# Mutating a minibinder against a Marinomonas cupin

The target is a cupin type-2 domain-containing protein from an unclassified Marinomonas.

Target sequence: MTQVLDLLTIARQLEIDTDHLVRQTDKVTQLLLRLGDGEYYPDELHANASETILVLEGDCHLQVNEDVLRLTAGQQITIEANKQHKFLTASECCLFVVFEKNREKQD

Starting binder sequence: NEEEKERIKRHLRELMEMIEEAKEALEEEGDNEKALEKLEKIYEEAEELLEEIDAALEEDDGDEELIEAKREYRRLMMAYWYVALMAAN

The two are predicted to dock like this:
Amino acid sequence: MTQVLDLLTIARQLEIDTDHLVRQTDKVTQLLLRLGDGEYYPDELHANASETILVLEGDCHLQVNEDVLRLTAGQQITIEANKQHKFLTASECCLFVVFEKNREKQD
Amino acid sequence: NEEEKERIKRHLRELMEMIEEAKEALEEEGDNEKALEKLEKIYEEAEELLEEIDAALEEDDGDEELIEAKREYRRLMMAYWYVALMAAN
């Protein structure tokens, strides 16, 4: 069954600083986030998953380890497991965030 | 007020500890069902915590400690979703 989701419309309707689960499988979690102005995360580490951040609307500045990046609508970055990251600032923005499990264990 | 802010901060710490317990159930005990039960409780209490934070912000929307608490709530929820993914099969 095929379902079309308008992620930007959904994200725009969220309360500031909340999230929304879009899809979860045994390997992937997809979230929508709506952020207001300001600094949002302290440093983050995820040992067993990568994190992709796609900006749907607005912009944000990220620090990934020592690199400072600015992302605007239509841009994404994937932060590999065990890399520290921090949102430095964000304007009011909508983000699509994807966690993906690493393959650390062979079967 | 200060008492309310201290309750919110304590609740945040308690939920972060519960997330660590869920991670331990997965990583050290291999018990996905135990982890999922803990995650369900965490989610329910996180919804209550958000309501507490938002109610406090309605009284003083410029309070830096409450604004930081809401950002810590977001950090808690991102940790929650990460652990929930780890618990998924």

All structures and outcomes here are computed rather than measured, so each statement about binding is a prediction drawn from a modeled interface.

1. The first trial pairs Y82L with L85H in the binder's third helix, and predicted affinity decreases sharply. In the starting design, Tyr82 rests against the target's His46 and Ala49 and hydrogen-bonds to its Asn48 backbone. Leu85 nestles among target residues Lys27, Val28, Phe99, Glu100 and Lys101. Leucine lacks tyrosine's ring and hydroxyl, and histidine is more polar than leucine, but the variant cannot be placed reliably and neither mutation can be blamed alone. The starting design remains the incumbent, the best design so far.

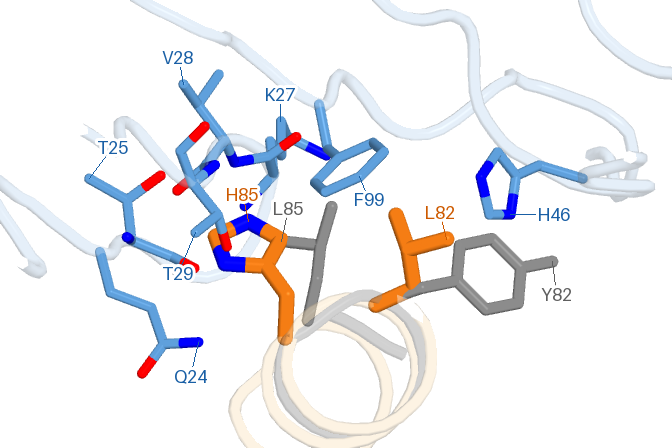
Y82L and L85H, overlaid on the earlier design's pose near target residues Val28, His46 and Phe99, with old side chains gray, new ones orange and target residues blue. Dashes in these pictures mark polar contacts in a single prediction; the discussion ignores those that don't recur across predictions.

2. E47V, in the binder's second helix, is expected to help. Neither glutamate nor valine makes lasting contact with the target, although the binder's nearby Leu50 now meets target Thr18. Removing a negative charge may suit an acidic partner, or the helix may settle differently; the contacts leave the cause open. The variant becomes the incumbent.

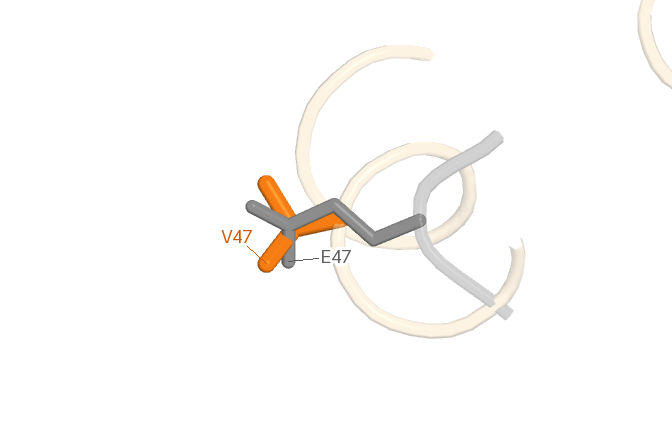
E47V, with no target residue near enough to be drawn.

3. With A84R and A88I, at the end of the third helix and in the loop beyond it, predicted affinity increases. Ala84 only grazed the target's Gln24, whereas arginine reaches far enough to hydrogen-bond to it. Ile88 keeps alanine's contact with target Asp26 and its backbone hydrogen bond to Lys101, and also leans on Gln24. Elsewhere, binder Met78 gains contact with target Pro42, while binder Arg75 loses a salt bridge to Glu44. The larger side chains plausibly fill out this edge of the interface, though their separate contributions are unknown. Both are carried forward.

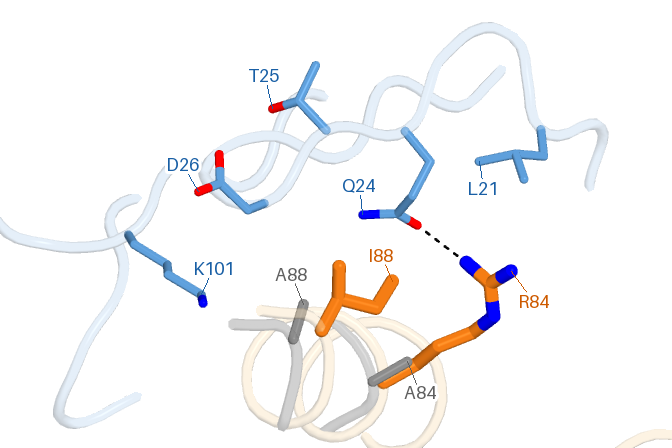
A84R and A88I beside the target's Gln24, Asp26 and Lys101.

4. The predicted effect of D54K, in the second helix, is positive. Asp54 sat close to the like charge of the target's Asp17. Lysine instead forms a salt bridge with target Glu15 and a hydrogen bond to the Ile16 backbone. Turning repulsion into attraction probably explains the gain, even though binder Glu51 now lies near Glu15. Lys54 joins the incumbent.

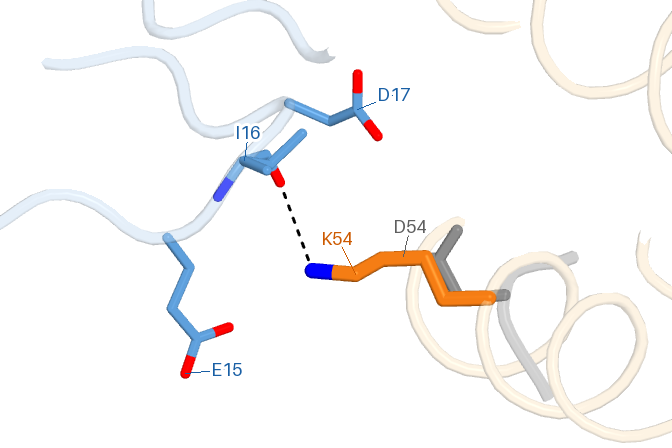
D54K with target residues Glu15, Ile16 and Asp17.

5. L85D is expected to hurt badly, and the model finds no dependable placement for the binder. Leucine lay against the target's Val28 and Phe99 and its neighbors, including Glu100. Aspartate would bring a short, charged group into this partly nonpolar site, where shedding its water is likely to be costly. The incumbent stands.

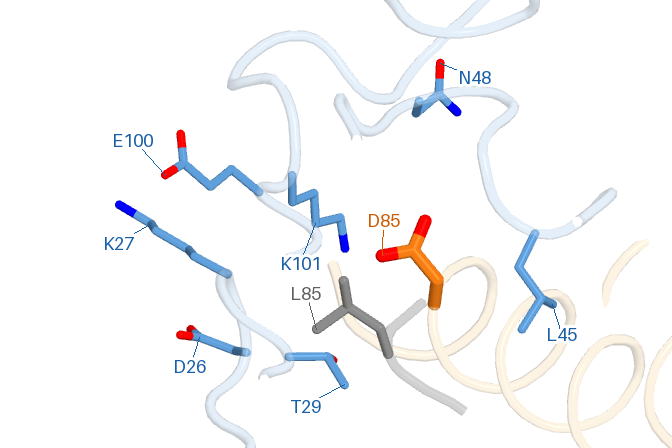
L85D amid target residues including Lys27, Glu100 and Lys101.

6. Predicted affinity decreases with L85A. Alanine preserves the backbone hydrogen bond to target Lys101 but gives up leucine's packing. The binder's Met78 and Trp81 also lose touch with target Phe99, although Tyr82 gains it. The loss is smaller than with aspartate, suggesting that this site needs nonpolar bulk and tolerates a gap better than a negative charge. Leu85 stays.

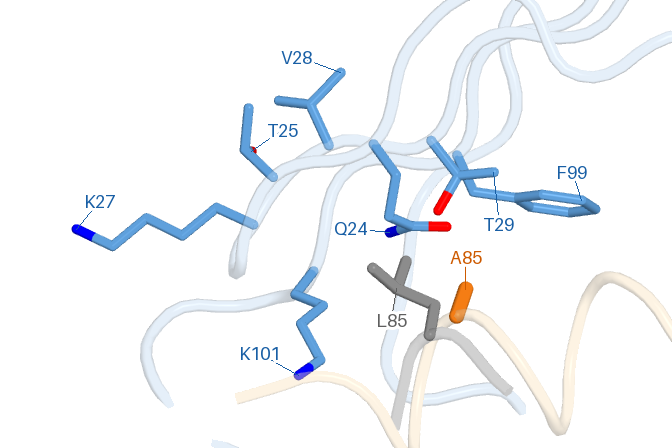
L85A near the target's Val28, Phe99 and Lys101.

7. R75K, in the third helix, leaves predicted affinity essentially unchanged. Arginine skimmed the target's Pro42 and Asp43; lysine settles against Pro42, and binder Met78 picks up contact with Glu44. Both side chains are long and positive, and this target loop seems to accept either. The mutation is not kept.

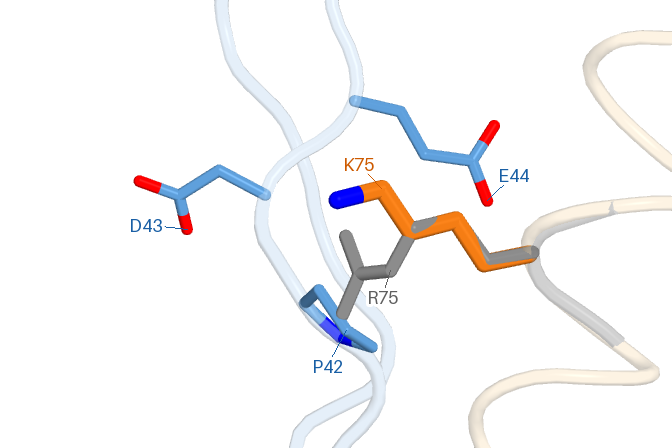
R75K alongside target residues Pro42, Asp43 and Glu44.

8. For M77Y with Y82H, both in the third helix, the predicted effect is strongly negative. Met77 only brushed the target's Asp19, but Tyr82 lay against His46 and Ala49 and hydrogen-bonded to the backbones of Ala47 and Asn48. The variant has no trustworthy modeled position. Histidine may be too short to replace tyrosine, or the new ring at 77 may crowd the interface. As in trial 1, a second mutation obscures the role of Tyr82. The incumbent is retained.

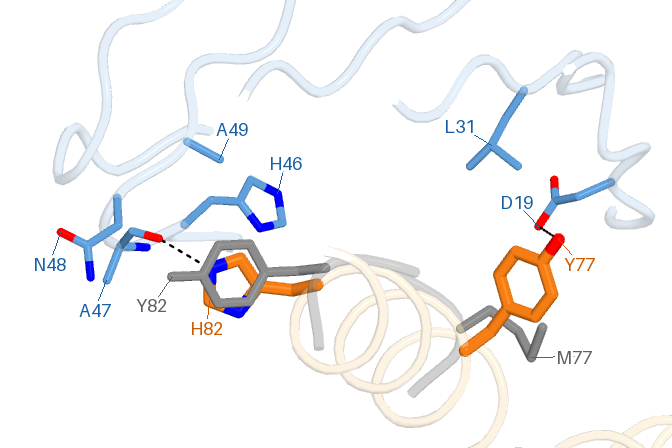
M77Y and Y82H with target Asp19 and the stretch from His46 to Ala49.

9. M86R, late in the third helix, brings a large decrease in predicted affinity. Methionine lay along the target's Lys101, whereas arginine contacts Ala47. Binder Tyr82 loses its hydrogen bond to the Asn48 backbone while gaining contact with Phe99, and binder Met78 parts from Leu33. A positive charge may be unwelcome beside Lys101, with the disturbance spreading along the helix. Met86 remains.

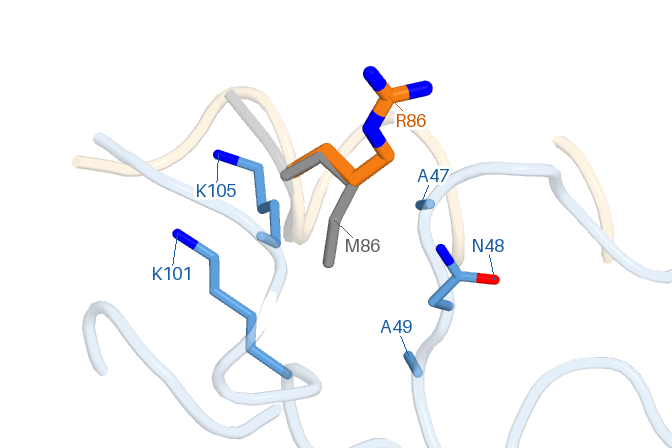
M86R near the target's Ala47, Asn48 and Lys101.

10. The predicted effect of R71N, earlier in the same helix, is neutral. Arg71 has no persistent target contact in the incumbent. The shorter, uncharged asparagine rests on target Tyr40, but the salt bridge between binder Lys54 and target Glu15 disappears. These changes may offset each other, and the incumbent holds.

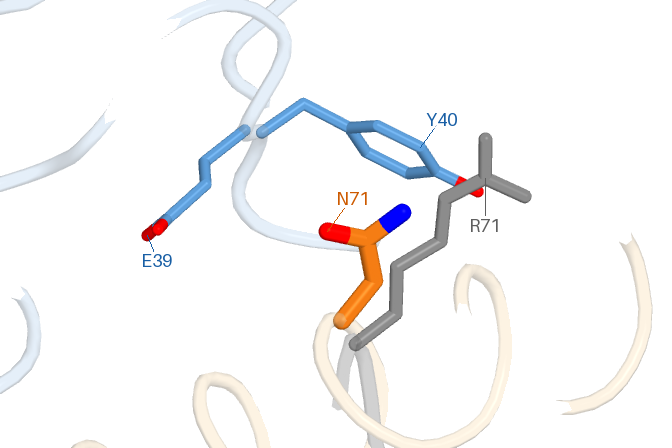
R71N next to target residues Glu39 and Tyr40.

11. L50E, in the second helix, is expected to hurt considerably. Leucine lay against the target's Asp17, while glutamate makes only glancing contact with Thr18. Binder Lys54 loses its hydrogen bond to the Ile16 backbone, and Met78 its contact with Leu33. Binder Glu51 no longer sits near Glu15, but that relief is evidently insufficient. The likely cause is the exchange of a nonpolar contact for an acid beside another acid. Leu50 is retained.

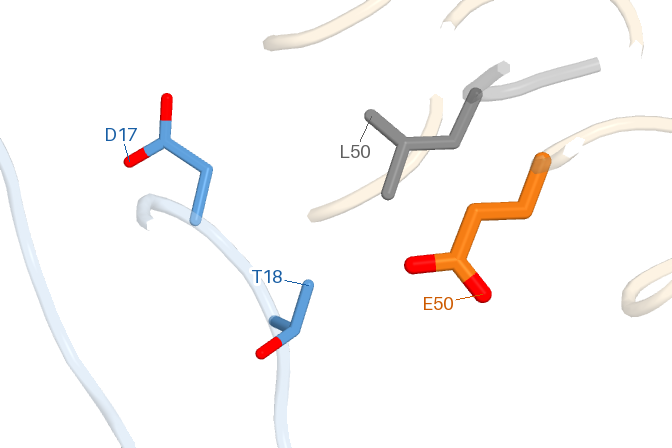
L50E beside the target's Asp17 and Thr18.

12. Combining R75K with A79R in the third helix makes little difference to predicted affinity. Lys75 again sits on the target's Pro42. Arg79 forms a salt bridge to Glu44, where alanine had no regular contact. Such a pair may contribute little if water competes for both charges. Neither mutation is adopted.

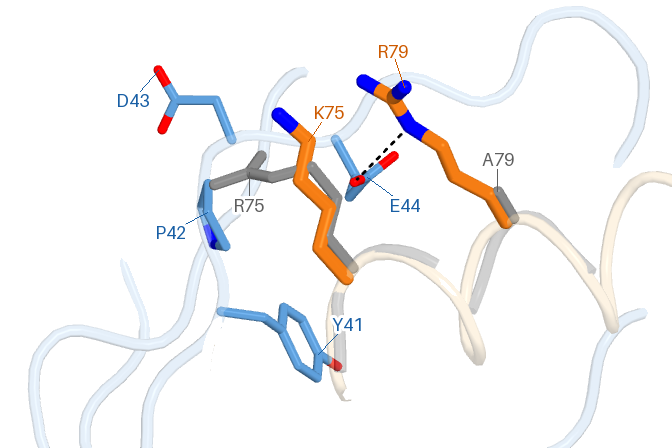
R75K and A79R with target residues Pro42, Asp43 and Glu44.

13. R71N together with R75K is expected neither to help nor to hurt. Asn71 meets the target's Tyr40, and Lys75 lies against Pro42 and Glu44, where the arginines had little or no contact. Each mutation was neutral alone, and pairing them reveals no hidden benefit. The incumbent continues.

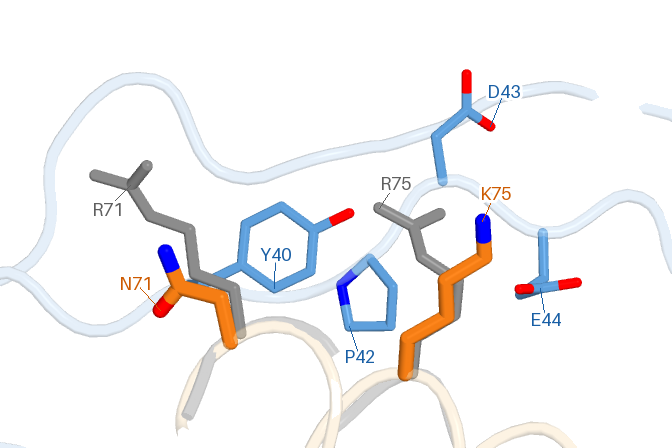
R71N and R75K along the target's Tyr40, Pro42 and Glu44.

14. With A79R alone, predicted affinity holds about level. Like alanine, the arginine finds no stable partner on the target. The absence of the Glu44 salt bridge seen in trial 12 suggests that this pairing forms only loosely. Ala79 stays.

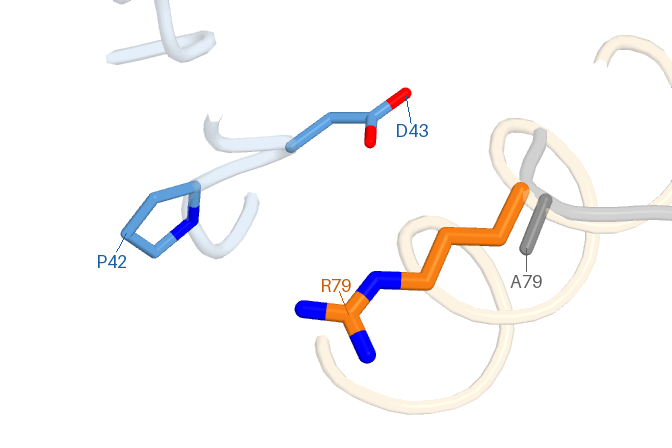
A79R near target residues Pro42 and Asp43.

15. The predicted effect of R74M, in the third helix, is negative. Arginine hydrogen-bonded to the backbone of the target's Asp17 and formed a salt bridge with Asp19. Methionine touches Asp17, Thr18 and Leu33 but can supply neither polar interaction. Neighbors rearrange too: binder Leu50 leaves Asp17, Met77 meets Asp19, and Lys70 replaces Lys54 in bonding to the Ile16 backbone. On this acidic strand, added packing apparently cannot make up for a well-placed positive charge. Arg74 is kept.

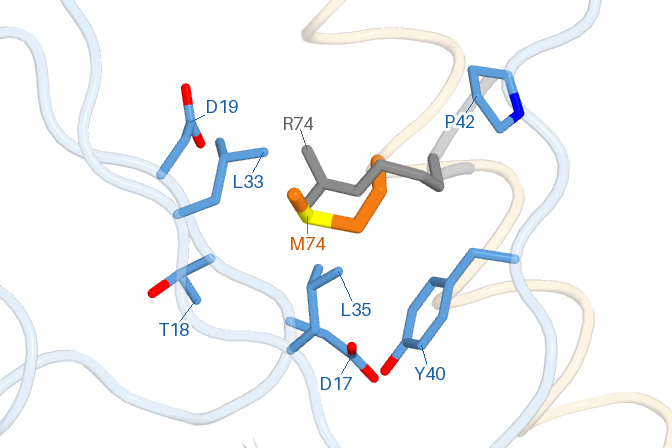
R74M among target residues including Asp17, Thr18, Asp19 and Leu33.

16. R71N with A79R produces no appreciable change in predicted affinity. Neither original residue had a lasting target contact. Asn71 now lightly touches the target's Tyr40, and binder Arg79 and Arg75 both form salt bridges with Glu44. Once again, extra contacts in this region bring no evident return, and the incumbent is unchanged.

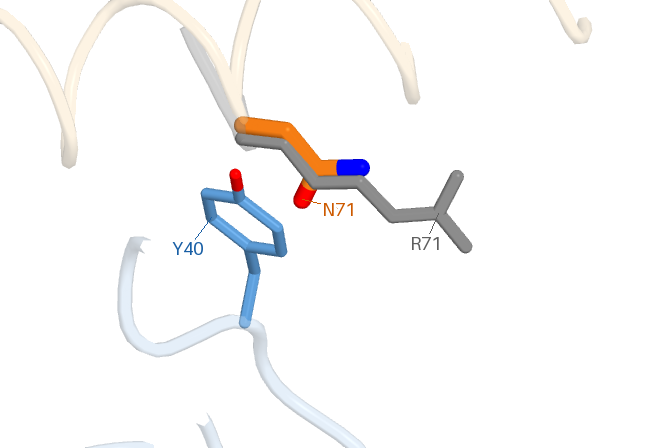
R71N beside the target's Tyr40.

The best design overall is the incumbent from trial 4, carrying E47V, D54K, A84R and A88I. Its predicted affinity is much higher than that of the starting design, and its interface is modeled with confidence.

Final binder sequence: NEEEKERIKRHLRELMEMIEEAKEALEEEGDNEKALEKLEKIYEEAVELLEEIKAALEEDDGDEELIEAKREYRRLMMAYWYVRLMAIN

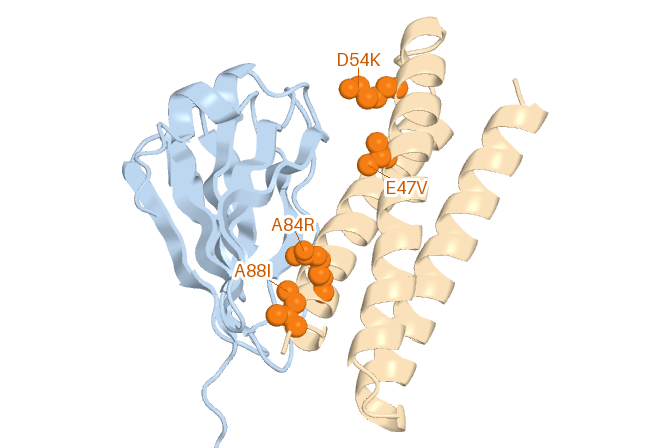
The whole final complex, with the target pale blue, the binder pale orange and side chains that differ from the start shown as orange spheres.

The predictions favor a binder whose third helix lays nonpolar and aromatic side chains across the target's strands. Position 85 needs a bulky nonpolar residue such as leucine against target Val28 and Phe99, and position 86 favors methionine over arginine beside Lys101. Binder Met78 and Trp81 cover target Leu21, Leu31, Leu33 and Phe99 between them, though neither was mutated. Binder Tyr82 engages the target from His46 to Ala49 and seems worth preserving, although it was only replaced alongside other mutations. At the helix end, Arg84 and Ile88 are favored as a pair around target Gln24 and Asp26.

Facing the target's acidic Glu15, Asp17 and Asp19, the predictions favor positive charges at binder positions 54 and 74, with leucine at 50. Valine is preferred to glutamate at 47, despite making no steady contact. The substitutions tried at 71, 75 and 79 offer little either way. What the models disfavor is an acid at 50, 54 or 85, a small side chain at 85, arginine at 86, and the loss of Arg74's polar contacts.